The target was a thioesterase domain-containing protein from the Bacteroidota/Chlorobiota group. Its binding site consisted mainly of the N-terminal helix, where hydrophobic side chains lay beside charged ones, and a neighbouring stretch that ran from another helix into a loop.

Target sequence: MEEFVKKIFIEVVEQKIPMAKFIGVKVLEIEEGFVKLLFPYREEFIGDPRSKRLHGGYTATAVDLAGGVAAMTYMTSQEDDVATIDMRIDYIRPGKAKEIIAEGHVLSKRRRSVVTEMKIYHPNEEDKIIAFGRGVFAIKRKEDECT

Starting minibinder, 63 residues: SEDRRERVERMAEALKEYMEENGINSEEFLELLREALEAIERGDLDRAFEILFDLALKIYFNQ

Predicted complex (target, then binder):
């Protein structure tokens, strides 16, 4: 993926997706059909304050964003829209009270949809998976909506 | 945190440099770049980004 295209997608993720901007998501890597996102820690992301484990809903948000951004790399027009059709999450390990990495990988691409796989882990702990995701994302082409 | 104008300006410069290096000079693409630069100059950063996004994808998929 060309550097000018990466800069555009990084701006979208970090500044134009309101949820991602609110969280403070950073793009660590982006290529065609692949993304690696850094999700910072804040105490509001804890599910149970006594155990200090990340909320399952926060982990699910990371899975959804990683899959959606990976799908976004297949947009052919800025007017295309990416929307979640279906998503499955398997929670493997509790998330600790620190930053997480979310990876999104496109497994199969169609004109109007992509199948993705996602994984969540702490930095330097890639082998200790917090969650796995599988998703289907629509790529809604403006030309299809006008017809 | 970086200034929004500075980020949009860097995107436009990166795109302009790519176009120059690769001989990309169609009237449509040069007009889009000019419109983006004018939007930056007047402070319409949302519009500038929309144009740069559209231009970038057109160049990327036209190769």

All structures and binding effects described here were computed, not measured.

The binder faced the site with helices 1 and 3. Each variant was made from, and compared with, the working design, meaning the best design up to that point.

## Variant 1: R7K, A14S, Y60R

When R7K, A14S and Y60R were applied together, predicted binding stayed about the same. On binder helix 1, Lys7 kept the salt bridge to target Glu11 but lost the packing on Gln15, and Ser14 only grazed target Lys7, where alanine had packed. On helix 3, Arg60 turned a hydrogen bond with target Glu32 into a salt bridge. Gains and losses may have cancelled, and the set was not kept.

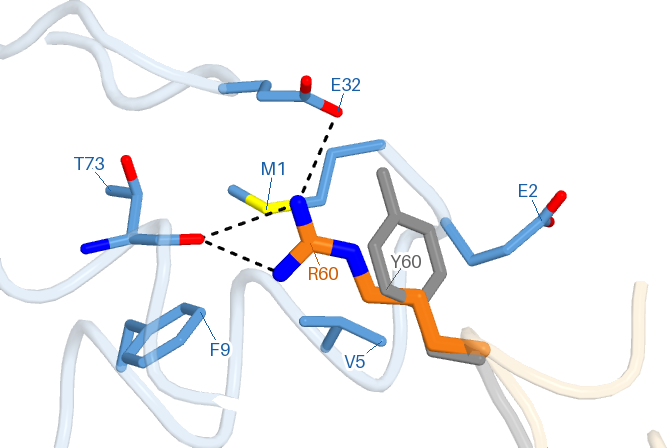
Y60R near target Met1, Val5, Glu32 and Thr73, with the old side chain gray, the new one orange and target residues blue. Here and below, any dashes link polar atoms that lie close in one sampled model; a bond that most other predictions lack is treated as absent in the text.

## Variant 2: L57M

With L57M included, the binder was predicted to track the working design closely. Leu57, on binder helix 3, had rested against target Met75, Thr76 and Ser77, whereas methionine touched Thr76 and Phe9. One sizeable hydrophobic side chain apparently served as well as another, and leucine stayed.

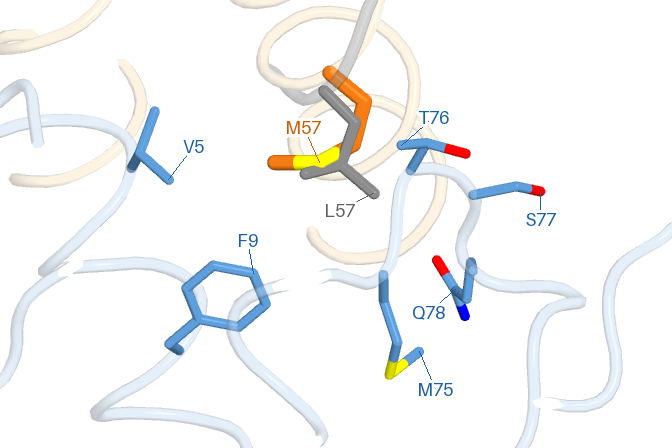
L57M beside target Phe9, Met75, Thr76 and Ser77.

## Variant 3: F49E

The F49E variant was expected to associate far less readily than the working design. Phe49, on binder helix 3, had covered target Ile8, Glu11, Val12 and Lys16. The variant could not be placed reliably on the target, so its contacts were unknown. Putting a negative charge against hydrophobic residues and near target Glu11 was probably costly, and the mutation was dropped.

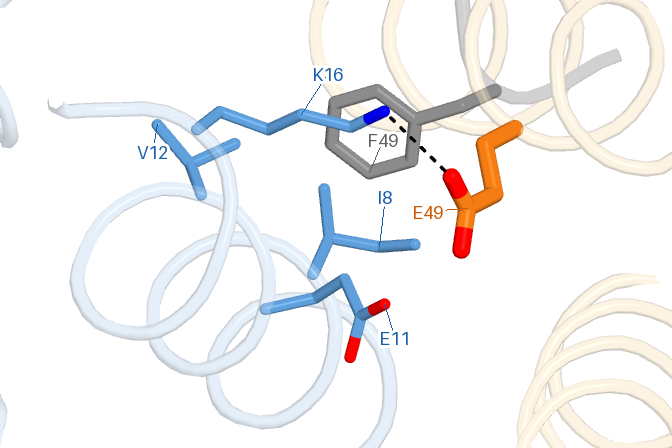
F49E with target Ile8, Glu11, Val12 and Lys16.

## Variant 4: Y60R

Under Y60R alone, predicted binding improved. Like tyrosine, the binder's new arginine packed on target Val5, but it replaced the hydrogen bond to Glu32 with a salt bridge and added a hydrogen bond to the Thr73 backbone. Its long, positively charged side chain seemed well suited to reaching both polar partners. Y60R entered the working design, and its effect here suggested that R7K and A14S together had offset it earlier.

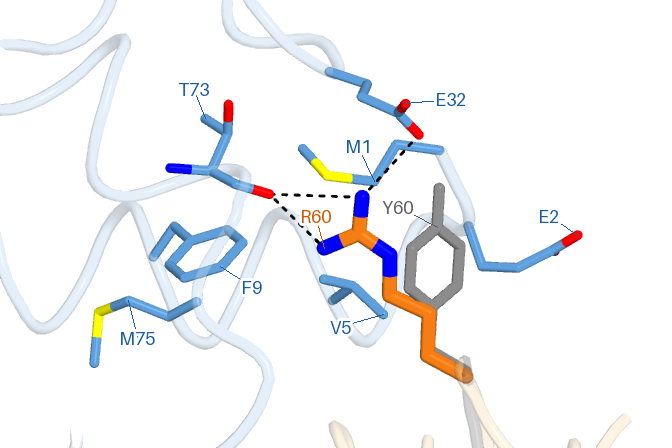
Y60R among target Val5, Glu32 and Thr73.

## Variant 5: D54S

When D54S was applied, modelled binding hardly changed. Aspartate and serine at this helix 3 position both merely brushed target Gln78, so there was probably little to lose. The binder kept Asp54.

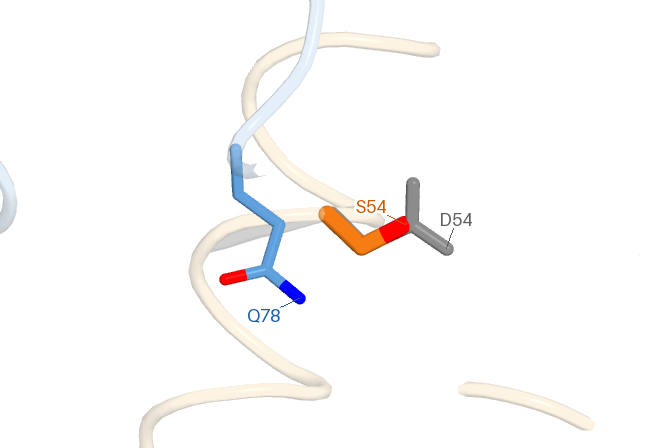
D54S next to target Gln78.

## Variant 6: R7N

With R7N included, the binder was predicted to underperform the working design. Binder Arg7 had formed a salt bridge with target Glu11 and lain against Gln15, while the shorter, neutral asparagine scarcely reached Glu11. Packing also shifted elsewhere, but lost charge and reach offered the simplest explanation. Arginine was retained.

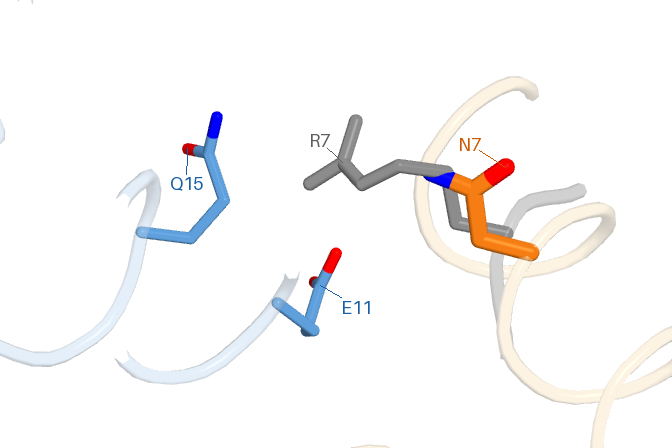
R7N facing target Glu11 and Gln15.

## Variant 7: R60W

The R60W variant was expected to associate less readily than the working design. Tryptophan lay against target Met1, Glu2 and Val5 but gave up arginine's bonds to Glu32 and the Thr73 backbone. The added packing apparently could not repay those polar interactions, so the mutation was discarded.

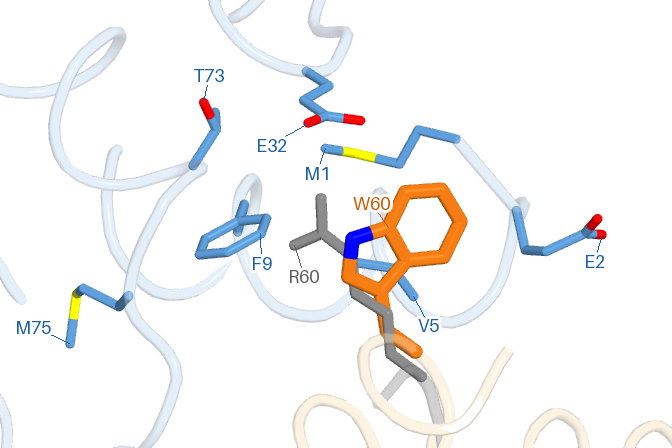
R60W near target Met1, Glu2, Val5, Glu32 and Thr73.

## Variant 8: Y18F

Under Y18F, computed binding was preserved. Either ring at this helix 1 position sat against target Glu2 and Phe4, suggesting that the tyrosine hydroxyl contributed little. The working design kept Tyr18.

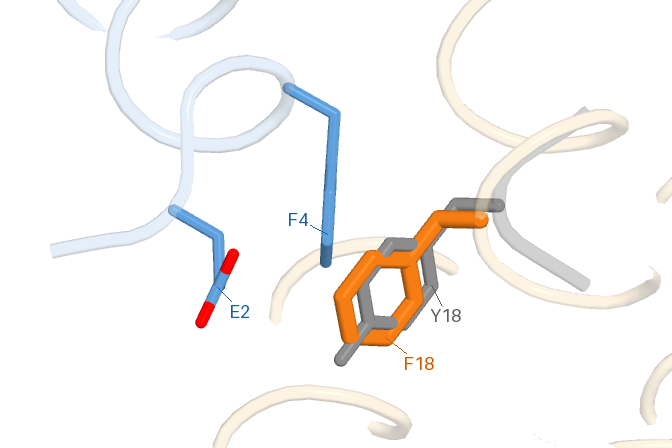
Y18F beside target Glu2 and Phe4.

## Variant 9: R60S

When R60S was applied, predicted binding weakened. Serine only skimmed target Phe4 and Val5, and the bonds to Glu32 and Thr73 disappeared. A large and a small replacement had now both fallen short, which pointed to arginine's polar reach more than its bulk. Binder Arg60 stayed.

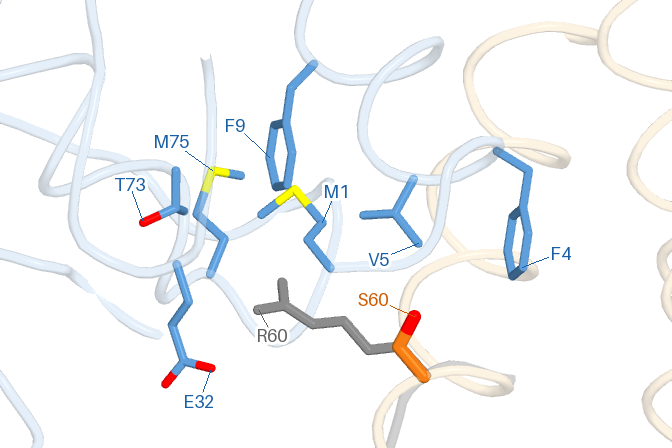
R60S with target Phe4, Val5, Glu32 and Thr73.

## Variant 10: Y18H, F49L, R60W

With Y18H, F49L and R60W included, predicted binding fell far below that of the working design. Binder His18 lost target Glu2, binder Leu49 lost target Ile8, and binder Trp60 packed only on target Met1. New hydrogen bonds from binder Asp54 to the target loop evidently did not compensate. R60W had hurt on its own, but the larger loss could not be divided among the mutations, and none was kept.

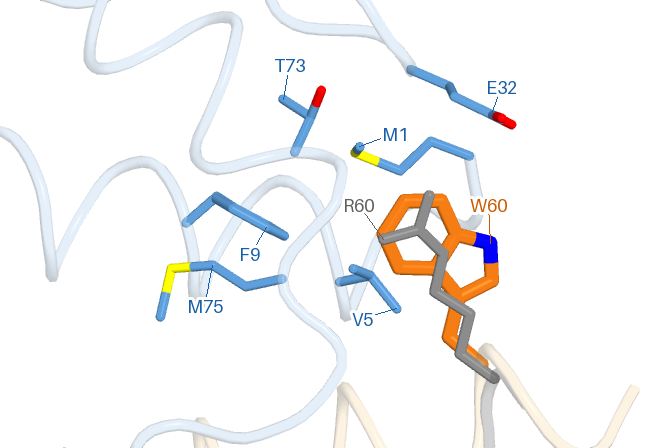
R60W near target Met1, Val5, Glu32 and Thr73.

## Variant 11: R4Y

The R4Y variant was expected to associate more readily than the working design. Arg4, on binder helix 1, had held a positive charge close to target Lys16. Tyrosine instead hydrogen-bonded to that lysine and packed against both it and target Glu11. The gain plausibly came from relieving repulsion while adding contact, and R4Y was carried forward.

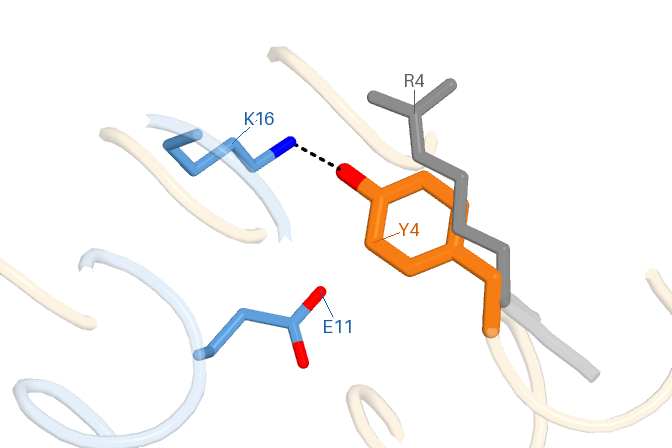
R4Y beside target Glu11 and Lys16.

## Variant 12: D54E

Under D54E, predicted binding was essentially unchanged. Where aspartate had hardly reached target Gln78, the longer glutamate packed on Ser77 and Gln78 and hydrogen-bonded to Ser77 and the Gln78 backbone. Binder Ala14 meanwhile lost its packing on target Lys7. The contacts did not clearly explain the tie, although exposed hydrogen bonds often gain little because they replace bonds to water. The variant was set aside.

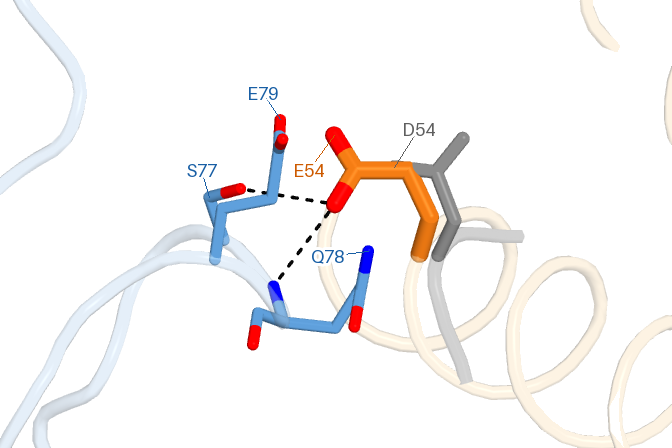
D54E along target Ser77, Gln78 and Glu79.

## Variant 13: L15V, D54E, F61R

When L15V, D54E and F61R were applied together, predicted binding strengthened. On binder helix 1, Val15 kept leucine's contact with target Phe4. On helix 3, Glu54 again bonded to the target loop, while Arg61 gave up phenylalanine's packing on target Met75, stayed against Thr76 and hydrogen-bonded to its backbone. Binder Arg60 lost target Val5 and the Glu32 salt bridge but gained a hydrogen bond to the Met75 backbone.

Better polar pairing with the loop may have helped. However, D54E alone had been neutral and the other mutations were not isolated, so none could take the credit. All three joined the working design.

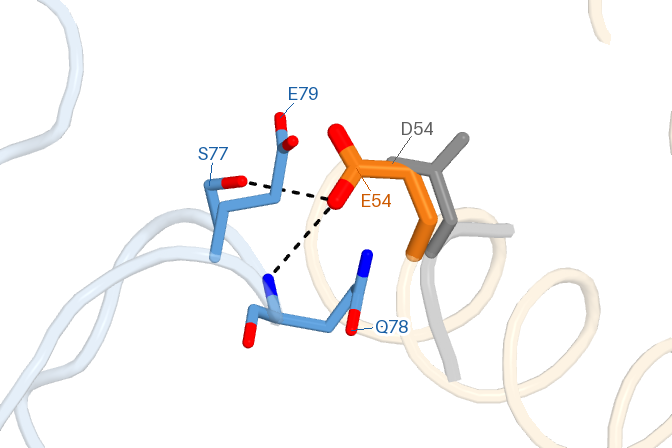
D54E with target Ser77, Gln78 and Glu79.

## Variant 14: F49L

With F49L alone, the binder was predicted to roughly match the working design. Leucine lost phenylalanine's contact with target Ile8 but still covered Glu11, Val12 and Lys16. Set beside F49E, this suggested that the position needed hydrophobic cover more than an aromatic ring. Phenylalanine remained.

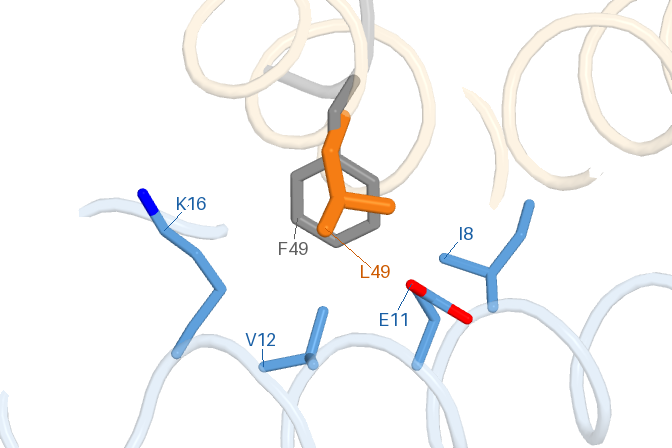
F49L against target Ile8, Glu11, Val12 and Lys16.

## Variant 15: L57S

The L57S variant was expected to associate less readily than the working design. Serine retained target Thr76 but lost Met75 and Ser77. Nearby, binder Phe53 also lost target Met75, and binder Glu54 lost its hydrogen bond to target Ser77. Since methionine had been tolerated, hydrophobic bulk here probably helped seat helix 3 against the loop. Leucine was kept.

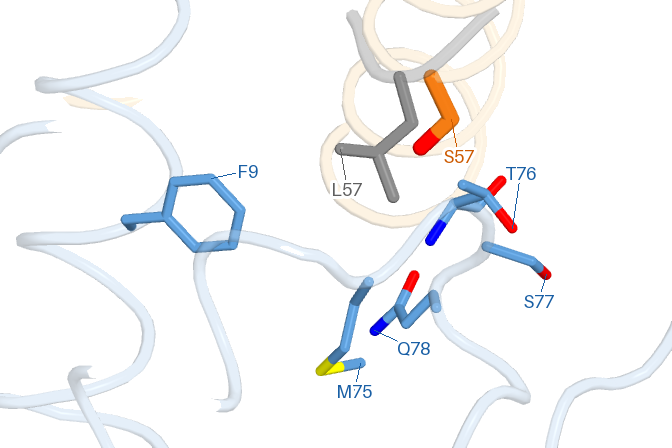
L57S beside target Met75, Thr76 and Ser77.

## Variant 16: F49I, L52F, L57I

Under F49I, L52F and L57I, all on helix 3, modelled binding was severely impaired. Binder Ile49 lost target Ile8 and Val12, although binder Phe52 now packed on that Ile8, which leucine had only grazed. Binder Ile57 kept the loop contacts and added target Gln78. Isoleucine branches close to the backbone and may have fitted poorly, but no single mutation could be blamed. The set was rejected.

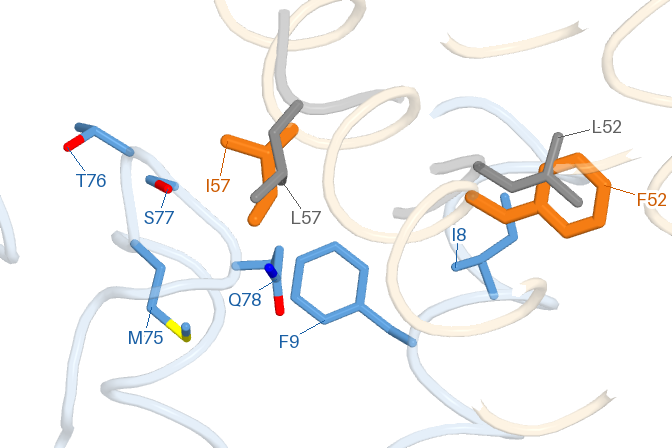
L57I and L52F with target Ile8, Met75, Thr76, Ser77 and Gln78.

## Variant 17: V8I

When V8I was applied, predicted binding held about level. Neither side chain at this helix 1 position made lasting contact with the target, which probably explained the indifference. Valine stayed.

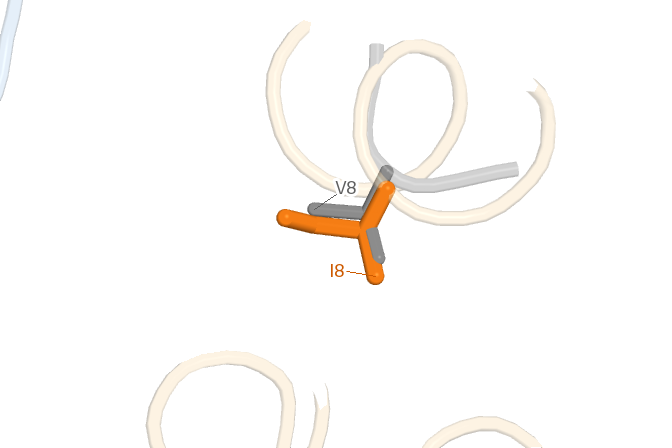
V8I, with no target residue near enough to be drawn.

## Variant 18: A56D

With A56D included, the binder was predicted to bind far more weakly than the working design. Ala56, on binder helix 3, had sat against target Phe4, and aspartate touched Phe4, Val5 and Ile8. That wider contact probably buried a charge among hydrophobic side chains with no partner to balance it. Binder Phe53 also lost target Phe9 and Met75. The mutation was not adopted.

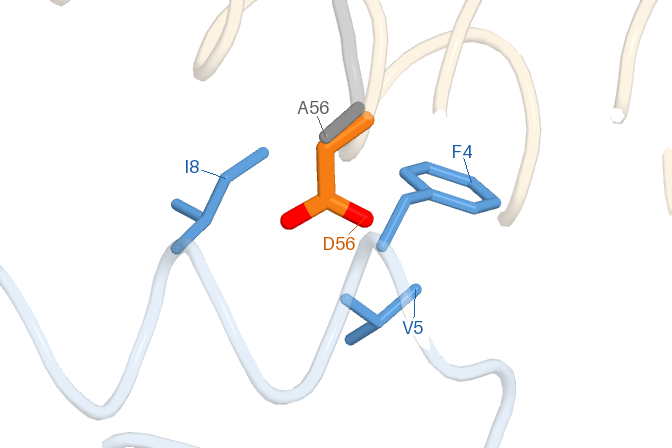
A56D among target Phe4, Val5 and Ile8.

## The design and its interface

The best design carried R4Y, L15V, D54E, Y60R and F61R. It was predicted to bind far better than the starting design, with a confidently modelled interface.

Final sequence: SEDYRERVERMAEAVKEYMEENGINSEEFLELLREALEAIERGDLDRAFEILFELALKIRRNQ

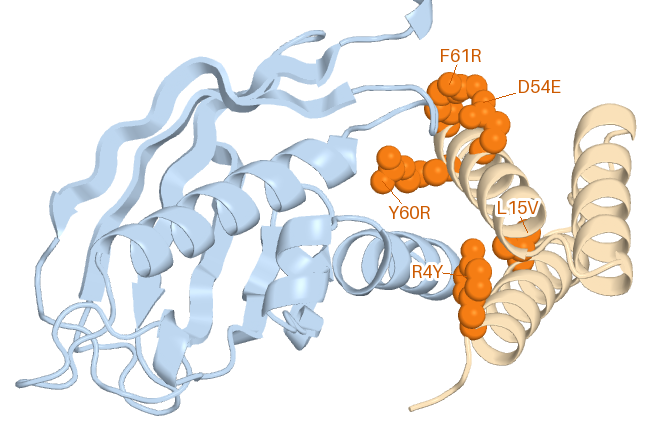
The whole final complex, with the target pale blue, the binder pale orange and side chains that differ from the start as orange spheres.

The predictions favored a hydrophobic centre on binder helix 3: phenylalanine or leucine at 49, leucine or methionine at 57, and a small, nonpolar alanine at 56. Binder Phe53 spanned the target's helix and loop, though it was never varied. On helix 1, either tyrosine or phenylalanine at 18 served to cover target Phe4.

Around that centre, they favored polar side chains matched to their neighbours. Binder Arg7 paired with target Glu11, a neutral binder Tyr4 suited target Lys16, and binder Arg60 reached the target backbone at Thr73, along with either Glu32 or Met75. Binder Glu54 and Arg61 bonded to the loop, but their benefit appeared only in combination with L15V.

The predictions disfavored acidic residues at binder positions 49 and 56, short polar residues at 7, 57 and 60, tryptophan at 60, and arginine at 4 beside target Lys16. Extra contacts alone did not ensure better predicted binding, which seemed to depend on each side chain suiting the surface it touched.